Mutating a minibinder against a MerR family regulator

The target is a MerR family DNA-binding transcriptional regulator from Actinomycetes: MTGLLSIGEFATVTHLSVKTLRHYHEAGLLTPERVDPHSGYRYYSADQIPTAQVIRRFRDLDMPVPEVRRLLAADVGDRGALIADHLALLQRRLAATSEAVGTLQRLLEPAPRPLDVVYRHEPAAG

The starting design is an 83-residue minibinder: PSVATVIATMPAMGLAEHVQDLREALASGDPKKIEHAKKPARIFIAAHFKFMKENNEEFKDDPAAKAFVRALDYVEGILNGLD

In silico complex, binder last:
Amino acid sequence: MTGLLSIGEFATVTHLSVKTLRHYHEAGLLTPERVDPHSGYRYYSADQIPTAQVIRRFRDLDMPVPEVRRLLAADVGDRGALIADHLALLQRRLAATSEAVGTLQRLLEPAPRPLDVVYRHEPAAG
Amino acid sequence: PSVATVIATMPAMGLAEHVQDLREALASGDPKKIEHAKKPARIFIAAHFKFMKENNEEFKDDPAAKAFVRALDYVEGILNGLD
């Protein structure tokens, strides 16, 4: 009635699991708007949905919980540096992943026949 | 990209997920699944309209933020057409 969502409803809207939402609460990343004092049941407001999306996206990009917490608390100038540092880390990981995938692809591909290689490299040097 | 662009586009993947949920529900033909997909999508859209309005000064000149608002409008229109 007051616009509050159960943890299950909030999980559905945000595409987060209930387990993840409990973790966010325990980690201080996203505190339920209200916790029923008798049952302990967690309720979230719809206003928390955009914050949950930000948390989810940076967590999906492997930003550690303490860094996400700092990002959420930071002023605009500090946010830029935190985001830039994490993007640089992701770029390094992407490069490493791309190299690993390329190595695996070469191992799984059939060896080209000598004639096929010659056709691809006319005048093939290499 | 700017911090504003990154923050404005973060929820776009969430919106795409709701669109995918709706597409799957429609393909099933099950009215209960369709309603289950519509309601969370409406809540998501309303929350992000409110967020964008409350932070208008931060996003008003950001083309990616404008594109996201247009996407919210578009999906809401689709949802309204399903009633």

The site is mostly helical. At the start, binder helix 1 meets target Val13, His15, Arg56, Arg57, Phe58, Gly80 and Ile83, while helix 2 covers target Leu5, Thr12, Val13 and parts of the stretch from Asp47 to Gln53. Every structure and outcome here reflects a computed view of the interface, with nothing measured in a laboratory. Each mutant is built from and compared with the template, meaning the best design so far.

1. Problem: What happens on changing binder asparagine 56 to aspartate, in helix 2? Solution: Computed binding stays about level. Neither side chain keeps a steady contact with the target, so the added negative charge probably has little to act on. The starting design remains the template.

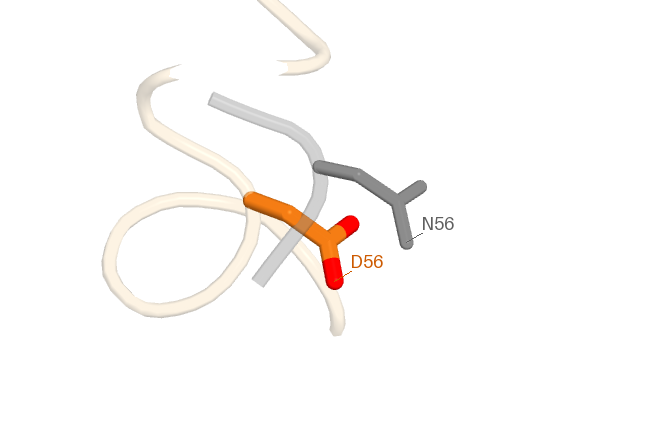
Asparagine 56 to aspartate, with the old side chain gray and the new one orange; target residues, blue in close-ups, are too distant to appear here. Only one of the repeated predictions is pictured each time, with dashes for its possible hydrogen bonds; the description keeps to bonds found in a majority of the models.

2. Problem: How does the binder respond to changing glycine 14 to glutamate, in helix 1? Solution: The modelled interaction gets much weaker. Gly14 only grazes target His15, Gln53 and Arg57, and the mutant cannot be placed reliably. Although a nearby arginine might attract glutamate, there may be too little room for its side chain. Gly14 stays.

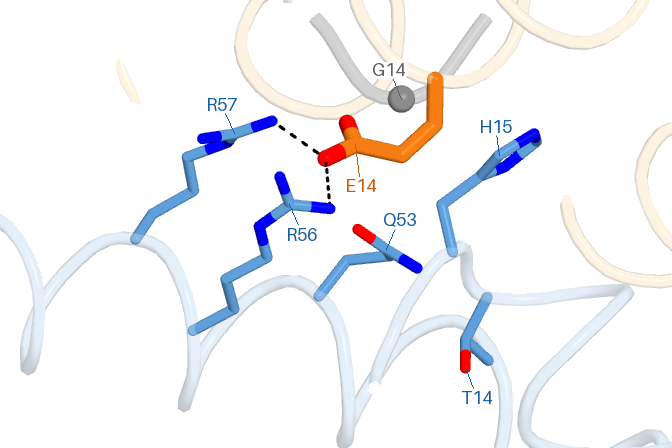
Glycine 14 to glutamate, near target His15, Gln53, Arg56 and Arg57.

3. Problem: What follows from changing binder glutamate 17 to isoleucine, in helix 1? Solution: Computed binding goes down sharply. Glu17 rests against target His15 and forms a salt bridge with target Arg56, whereas the mutant finds no dependable binding position. Isoleucine cannot pair with a charge, which likely contributes. The template is unchanged.

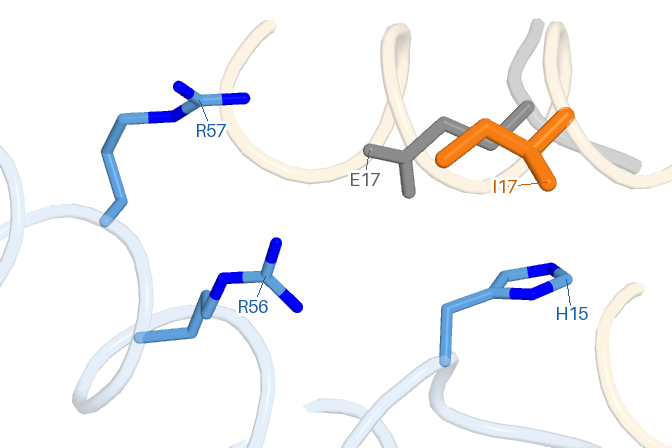
Glutamate 17 to isoleucine, with target His15, Arg56 and Arg57.

4. Problem: What is the effect of changing binder lysine 50 to glutamine, in helix 2? Solution: The mutation is predicted to diminish binding. Lys50 lies against target Asp47 and makes a salt bridge to it, while neutral Gln50 holds no lasting target contact. The positive charge seems to secure this contact, and Lys50 is retained.

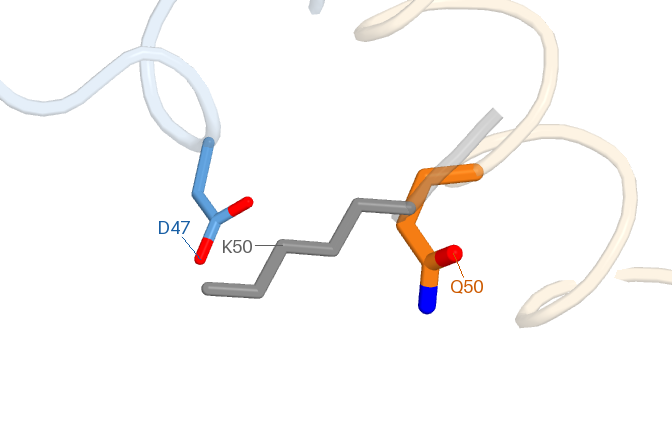
Lysine 50 to glutamine, beside target Asp47.

5. Problem: What comes of changing binder glutamate 17 to lysine? Solution: The modelled interaction gets far weaker, and the mutation is dropped. No trustworthy arrangement of the complex emerges. Lysine puts a positive charge where glutamate pairs with target Arg56, plausibly turning attraction into repulsion.

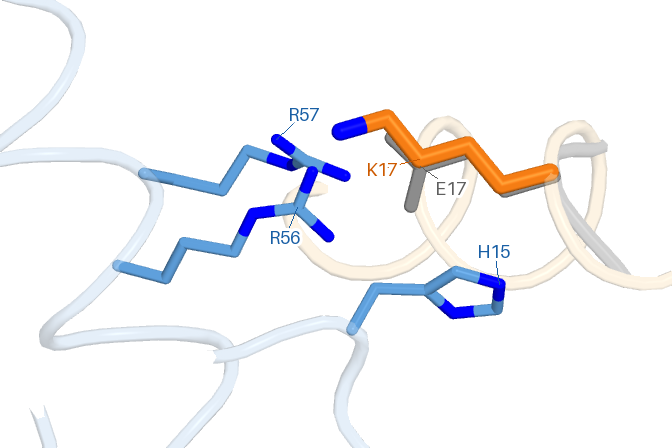
Glutamate 17 to lysine, with the mutant laid onto the earlier design's pose beside target His15, Arg56 and Arg57.

6. Problem: How does changing binder lysine 50 to proline play out? Solution: Computed binding goes down steeply, so Lys50 stays. The mutant's placement is uncertain. Proline cannot reproduce the salt bridge to target Asp47, and it lacks the backbone amide hydrogen that a helix relies on, which may explain why it fares worse than glutamine.

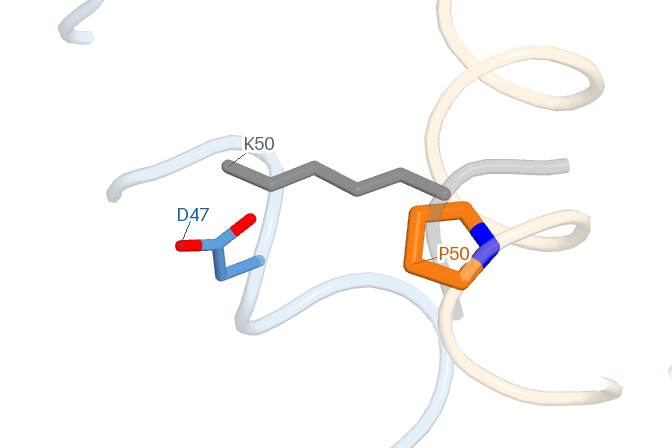
Lysine 50 to proline, beside target Asp47.

7. Problem: What happens on changing binder methionine 10 to phenylalanine, in helix 1? Solution: This is predicted to boost binding. Met10 sits against target Arg57 and Phe58. Phe10 keeps both contacts, reaches target Leu61 and adds a backbone hydrogen bond to Arg57. The broad, rigid ring appears to fill this largely nonpolar patch more fully. This mutant becomes the template.

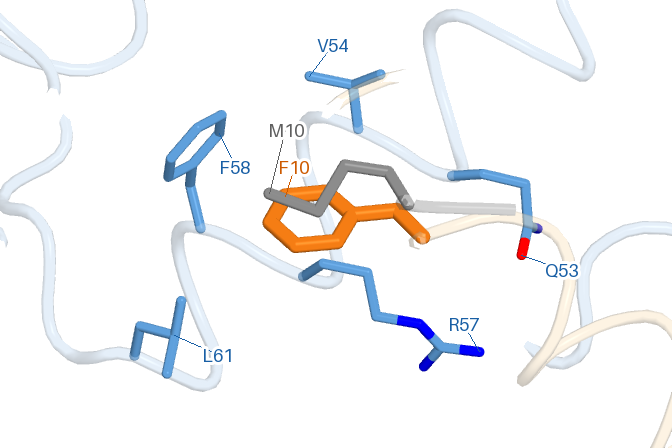
Methionine 10 to phenylalanine, among target Val54, Arg57, Phe58 and Leu61.

8. Problem: What follows from changing binder proline 40 to glutamine, in helix 2? Solution: The modelled interaction gets weaker. Pro40 nestles against target Thr12 and Val13. Gln40 keeps Thr12 and hydrogen bonds to the Val13 backbone, but neither it nor binder Phe44 now packs against Val13. The new bond apparently does not repay the lost nonpolar contact, and Pro40 is kept.

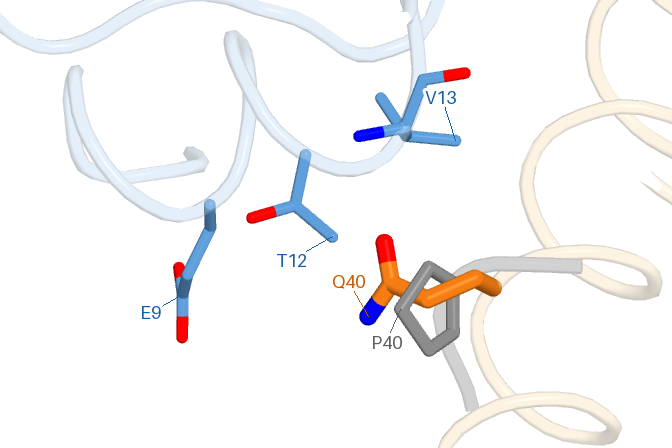
Proline 40 to glutamine, with target Glu9, Thr12 and Val13.

9. Problem: What is the result of changing binder glutamate 17 to threonine? Solution: Computed binding goes down a long way. Thr17 still touches target His15, but the salt bridge to target Arg56 disappears, as does the hydrogen bond from binder Asp21 to His15. A short, neutral, branched side chain seems to unsettle this polar cluster. Glu17 remains.

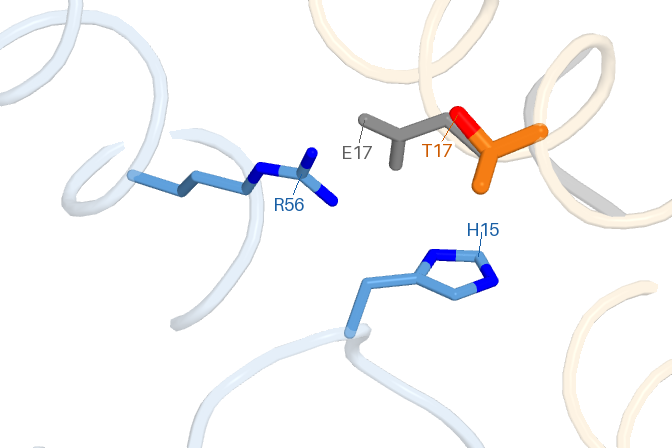
Glutamate 17 to threonine, with the old binder laid onto the new pose near target His15 and Arg56.

10. Problem: How does the binder respond to changing phenylalanine 44 to isoleucine, in helix 2? Solution: The mutation is predicted to diminish binding greatly and is set aside. Phe44 spans target Val13, Ile49 and Gln53, while the mutant has no reliable docked position. Isoleucine is also hydrophobic, so the ring's reach and flat shape probably matter.

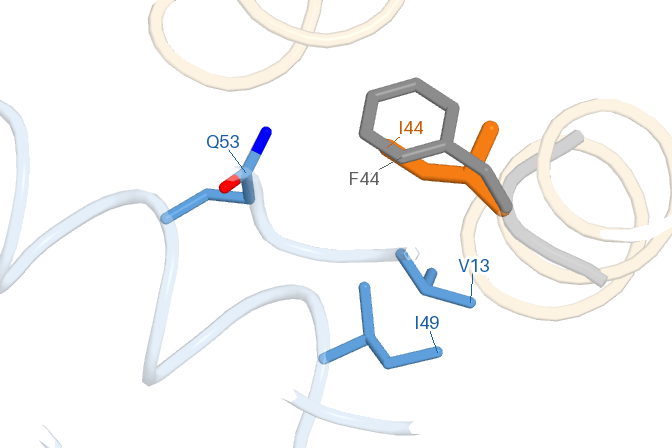
Phenylalanine 44 to isoleucine, facing target Val13, Ile49 and Gln53.

11. Problem: What comes of changing binder alanine 47 to proline, in helix 2? Solution: The modelled interaction gets much weaker. Ala47 touches target Ile49, and Pro47 adds target Ala46 and Pro50. However, binder Lys50 loses its packing against target Asp47, and binder Phe51 comes away from target Pro50. Proline may distort the helix and displace the next turn, outweighing its own new contacts. Ala47 stays.

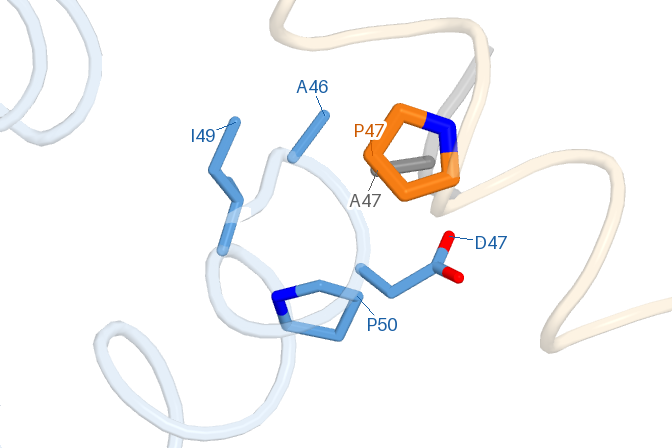
Alanine 47 to proline, with the old binder laid onto the new pose by target Ala46, Asp47, Ile49 and Pro50.

12. Problem: What happens on changing binder glutamate 17 to asparagine? Solution: Computed binding goes down, and the template keeps Glu17. Asn17 maintains contact with target His15 but has no charge to pair with target Arg56. The penalty is milder than with threonine, perhaps because binder Asp21 keeps its hydrogen bond. Isoleucine, lysine, threonine and asparagine all remove the negative charge, suggesting a shared cause.

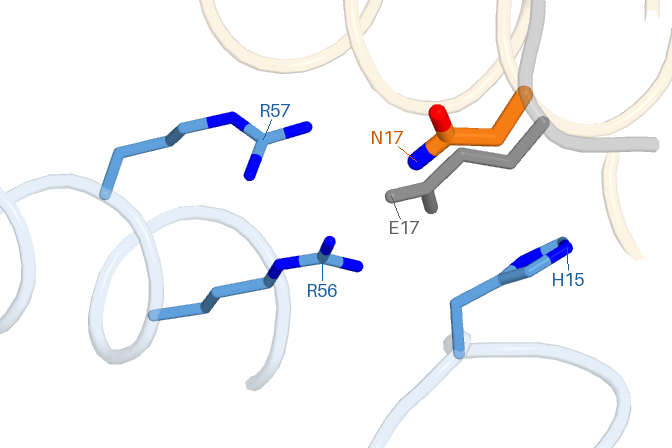
Glutamate 17 to asparagine, with target His15, Arg56 and Arg57.

13. Problem: What is the effect of changing binder phenylalanine 44 to threonine? Solution: It is predicted to diminish binding severely. Thr44 merely brushes target Val13 and Ile49 and no longer reaches target Gln53. On the other helix, binder Phe10 loses its backbone hydrogen bond to target Arg57. As with isoleucine, a smaller branched residue seems unable to fill the ring's space, so Phe44 remains.

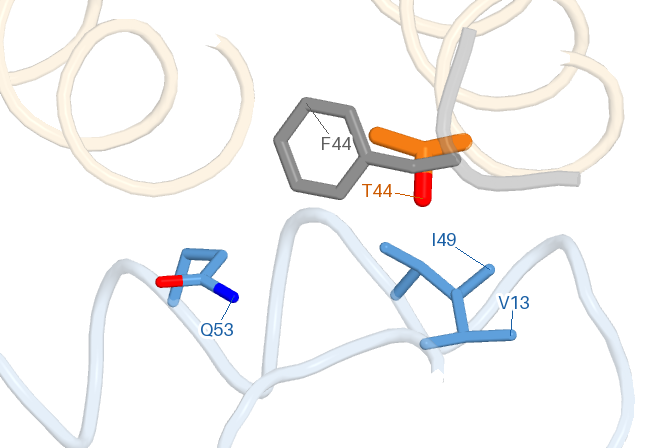
Phenylalanine 44 to threonine, facing target Val13, Ile49 and Gln53.

14. Problem: How does changing binder methionine 13 to leucine, in helix 1, play out? Solution: Computed binding goes up. Both residues lean on target Arg57, so the contacts do not explain the gain. Leucine suits helices and is less flexible than methionine, which might help. Leu13 joins Phe10 in the template.

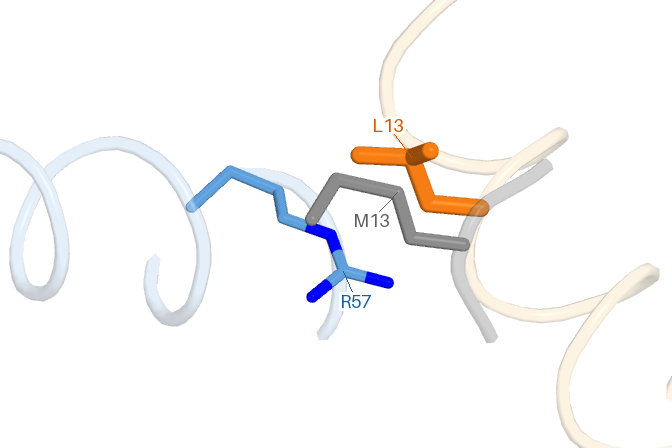
Methionine 13 to leucine, beside target Arg57.

15. Problem: What follows from changing binder proline 11 to phenylalanine, in helix 1? Solution: The modelled interaction gets stronger. Pro11 hardly reaches target Gln53, whereas Phe11 lies across target Pro50, Gln53 and Val54. The gain comes even though binder Val6 loses contact with target Phe58 and binder Phe44 with target Ile49. Covering more nonpolar surface and removing a proline from a helix could both contribute. Phe11 is carried forward.

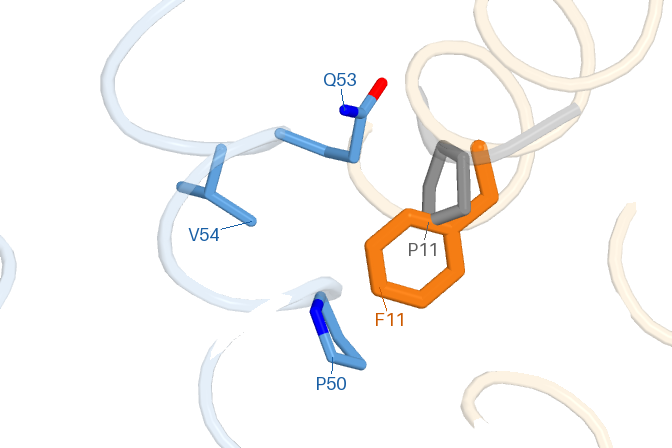
Proline 11 to phenylalanine, with target Pro50, Gln53 and Val54.

16. Problem: What is the result of changing binder histidine 18 to serine, in helix 1? Solution: Computed binding is essentially unchanged. His18 touches target Val13 and His15 and hydrogen bonds to the Val13 backbone. Ser18 only skims His15, but binder Asp21 gains packing against that histidine, possibly offsetting the loss. The template keeps His18.

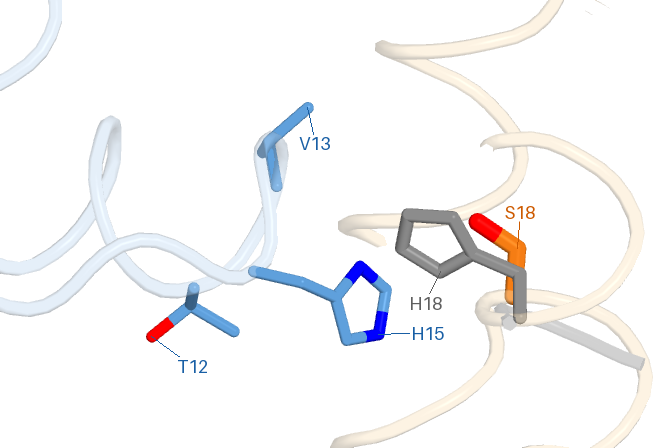
Histidine 18 to serine, near target Thr12, Val13 and His15.

17. Problem: How does the binder respond to changing isoleucine 43 to glutamate, in helix 2? Solution: The modelled interaction gets weaker. Ile43 contacts target Leu5 and Val13, while Glu43 retains only Val13. A charged group is probably a poor match for these nonpolar side chains, since it gives up water without gaining a partner. Ile43 is kept.

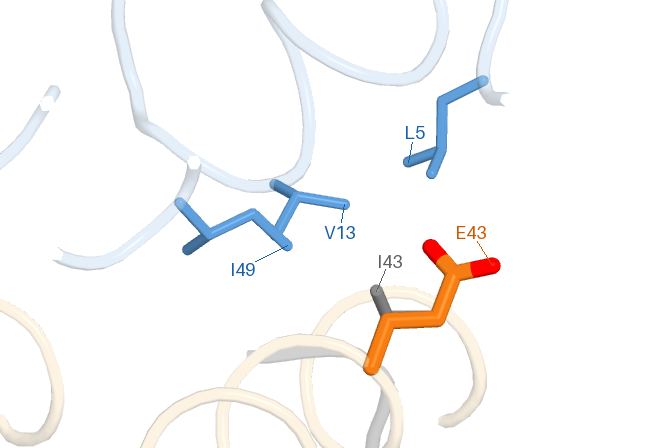
Isoleucine 43 to glutamate, with target Leu5, Val13 and Ile49.

The best design overall is mutant 15, which combines methionine 10 to phenylalanine, methionine 13 to leucine and proline 11 to phenylalanine. Its interface is confidently predicted, and its computed binding is far stronger than the starting design's.

Its sequence is: PSVATVIATFFALGLAEHVQDLREALASGDPKKIEHAKKPARIFIAAHFKFMKENNEEFKDDPAAKAFVRALDYVEGILNGLD

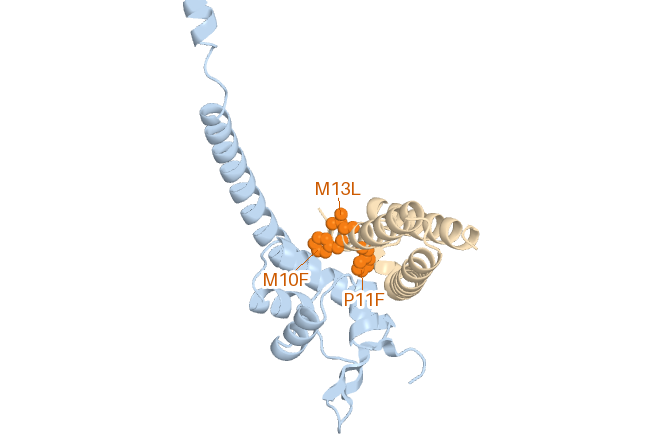
The whole final complex, with the target pale blue, the binder pale orange and the mutated side chains Phe10, Phe11 and Leu13 as orange spheres.

For this target, the predictions favor a helical binder with large aromatic side chains at three places: position 10 against target Arg57, Phe58 and Leu61; position 11 against target Pro50, Gln53 and Val54; and position 44 against target Val13 and Gln53. They prefer leucine to methionine at binder position 13, and nonpolar residues, Pro40 and Ile43, around target Val13.

They also favor matched charges. Binder Glu17 pairs with target Arg56, and in the final design with Arg57 too, while binder Lys50 pairs with target Asp47. Binder positions 18 and 56 each tolerate the one substitution tried. The models argue against removing either charge, shrinking Phe44, placing glutamate at binder position 14 or 43, and introducing proline into helix 2 at position 47 or 50.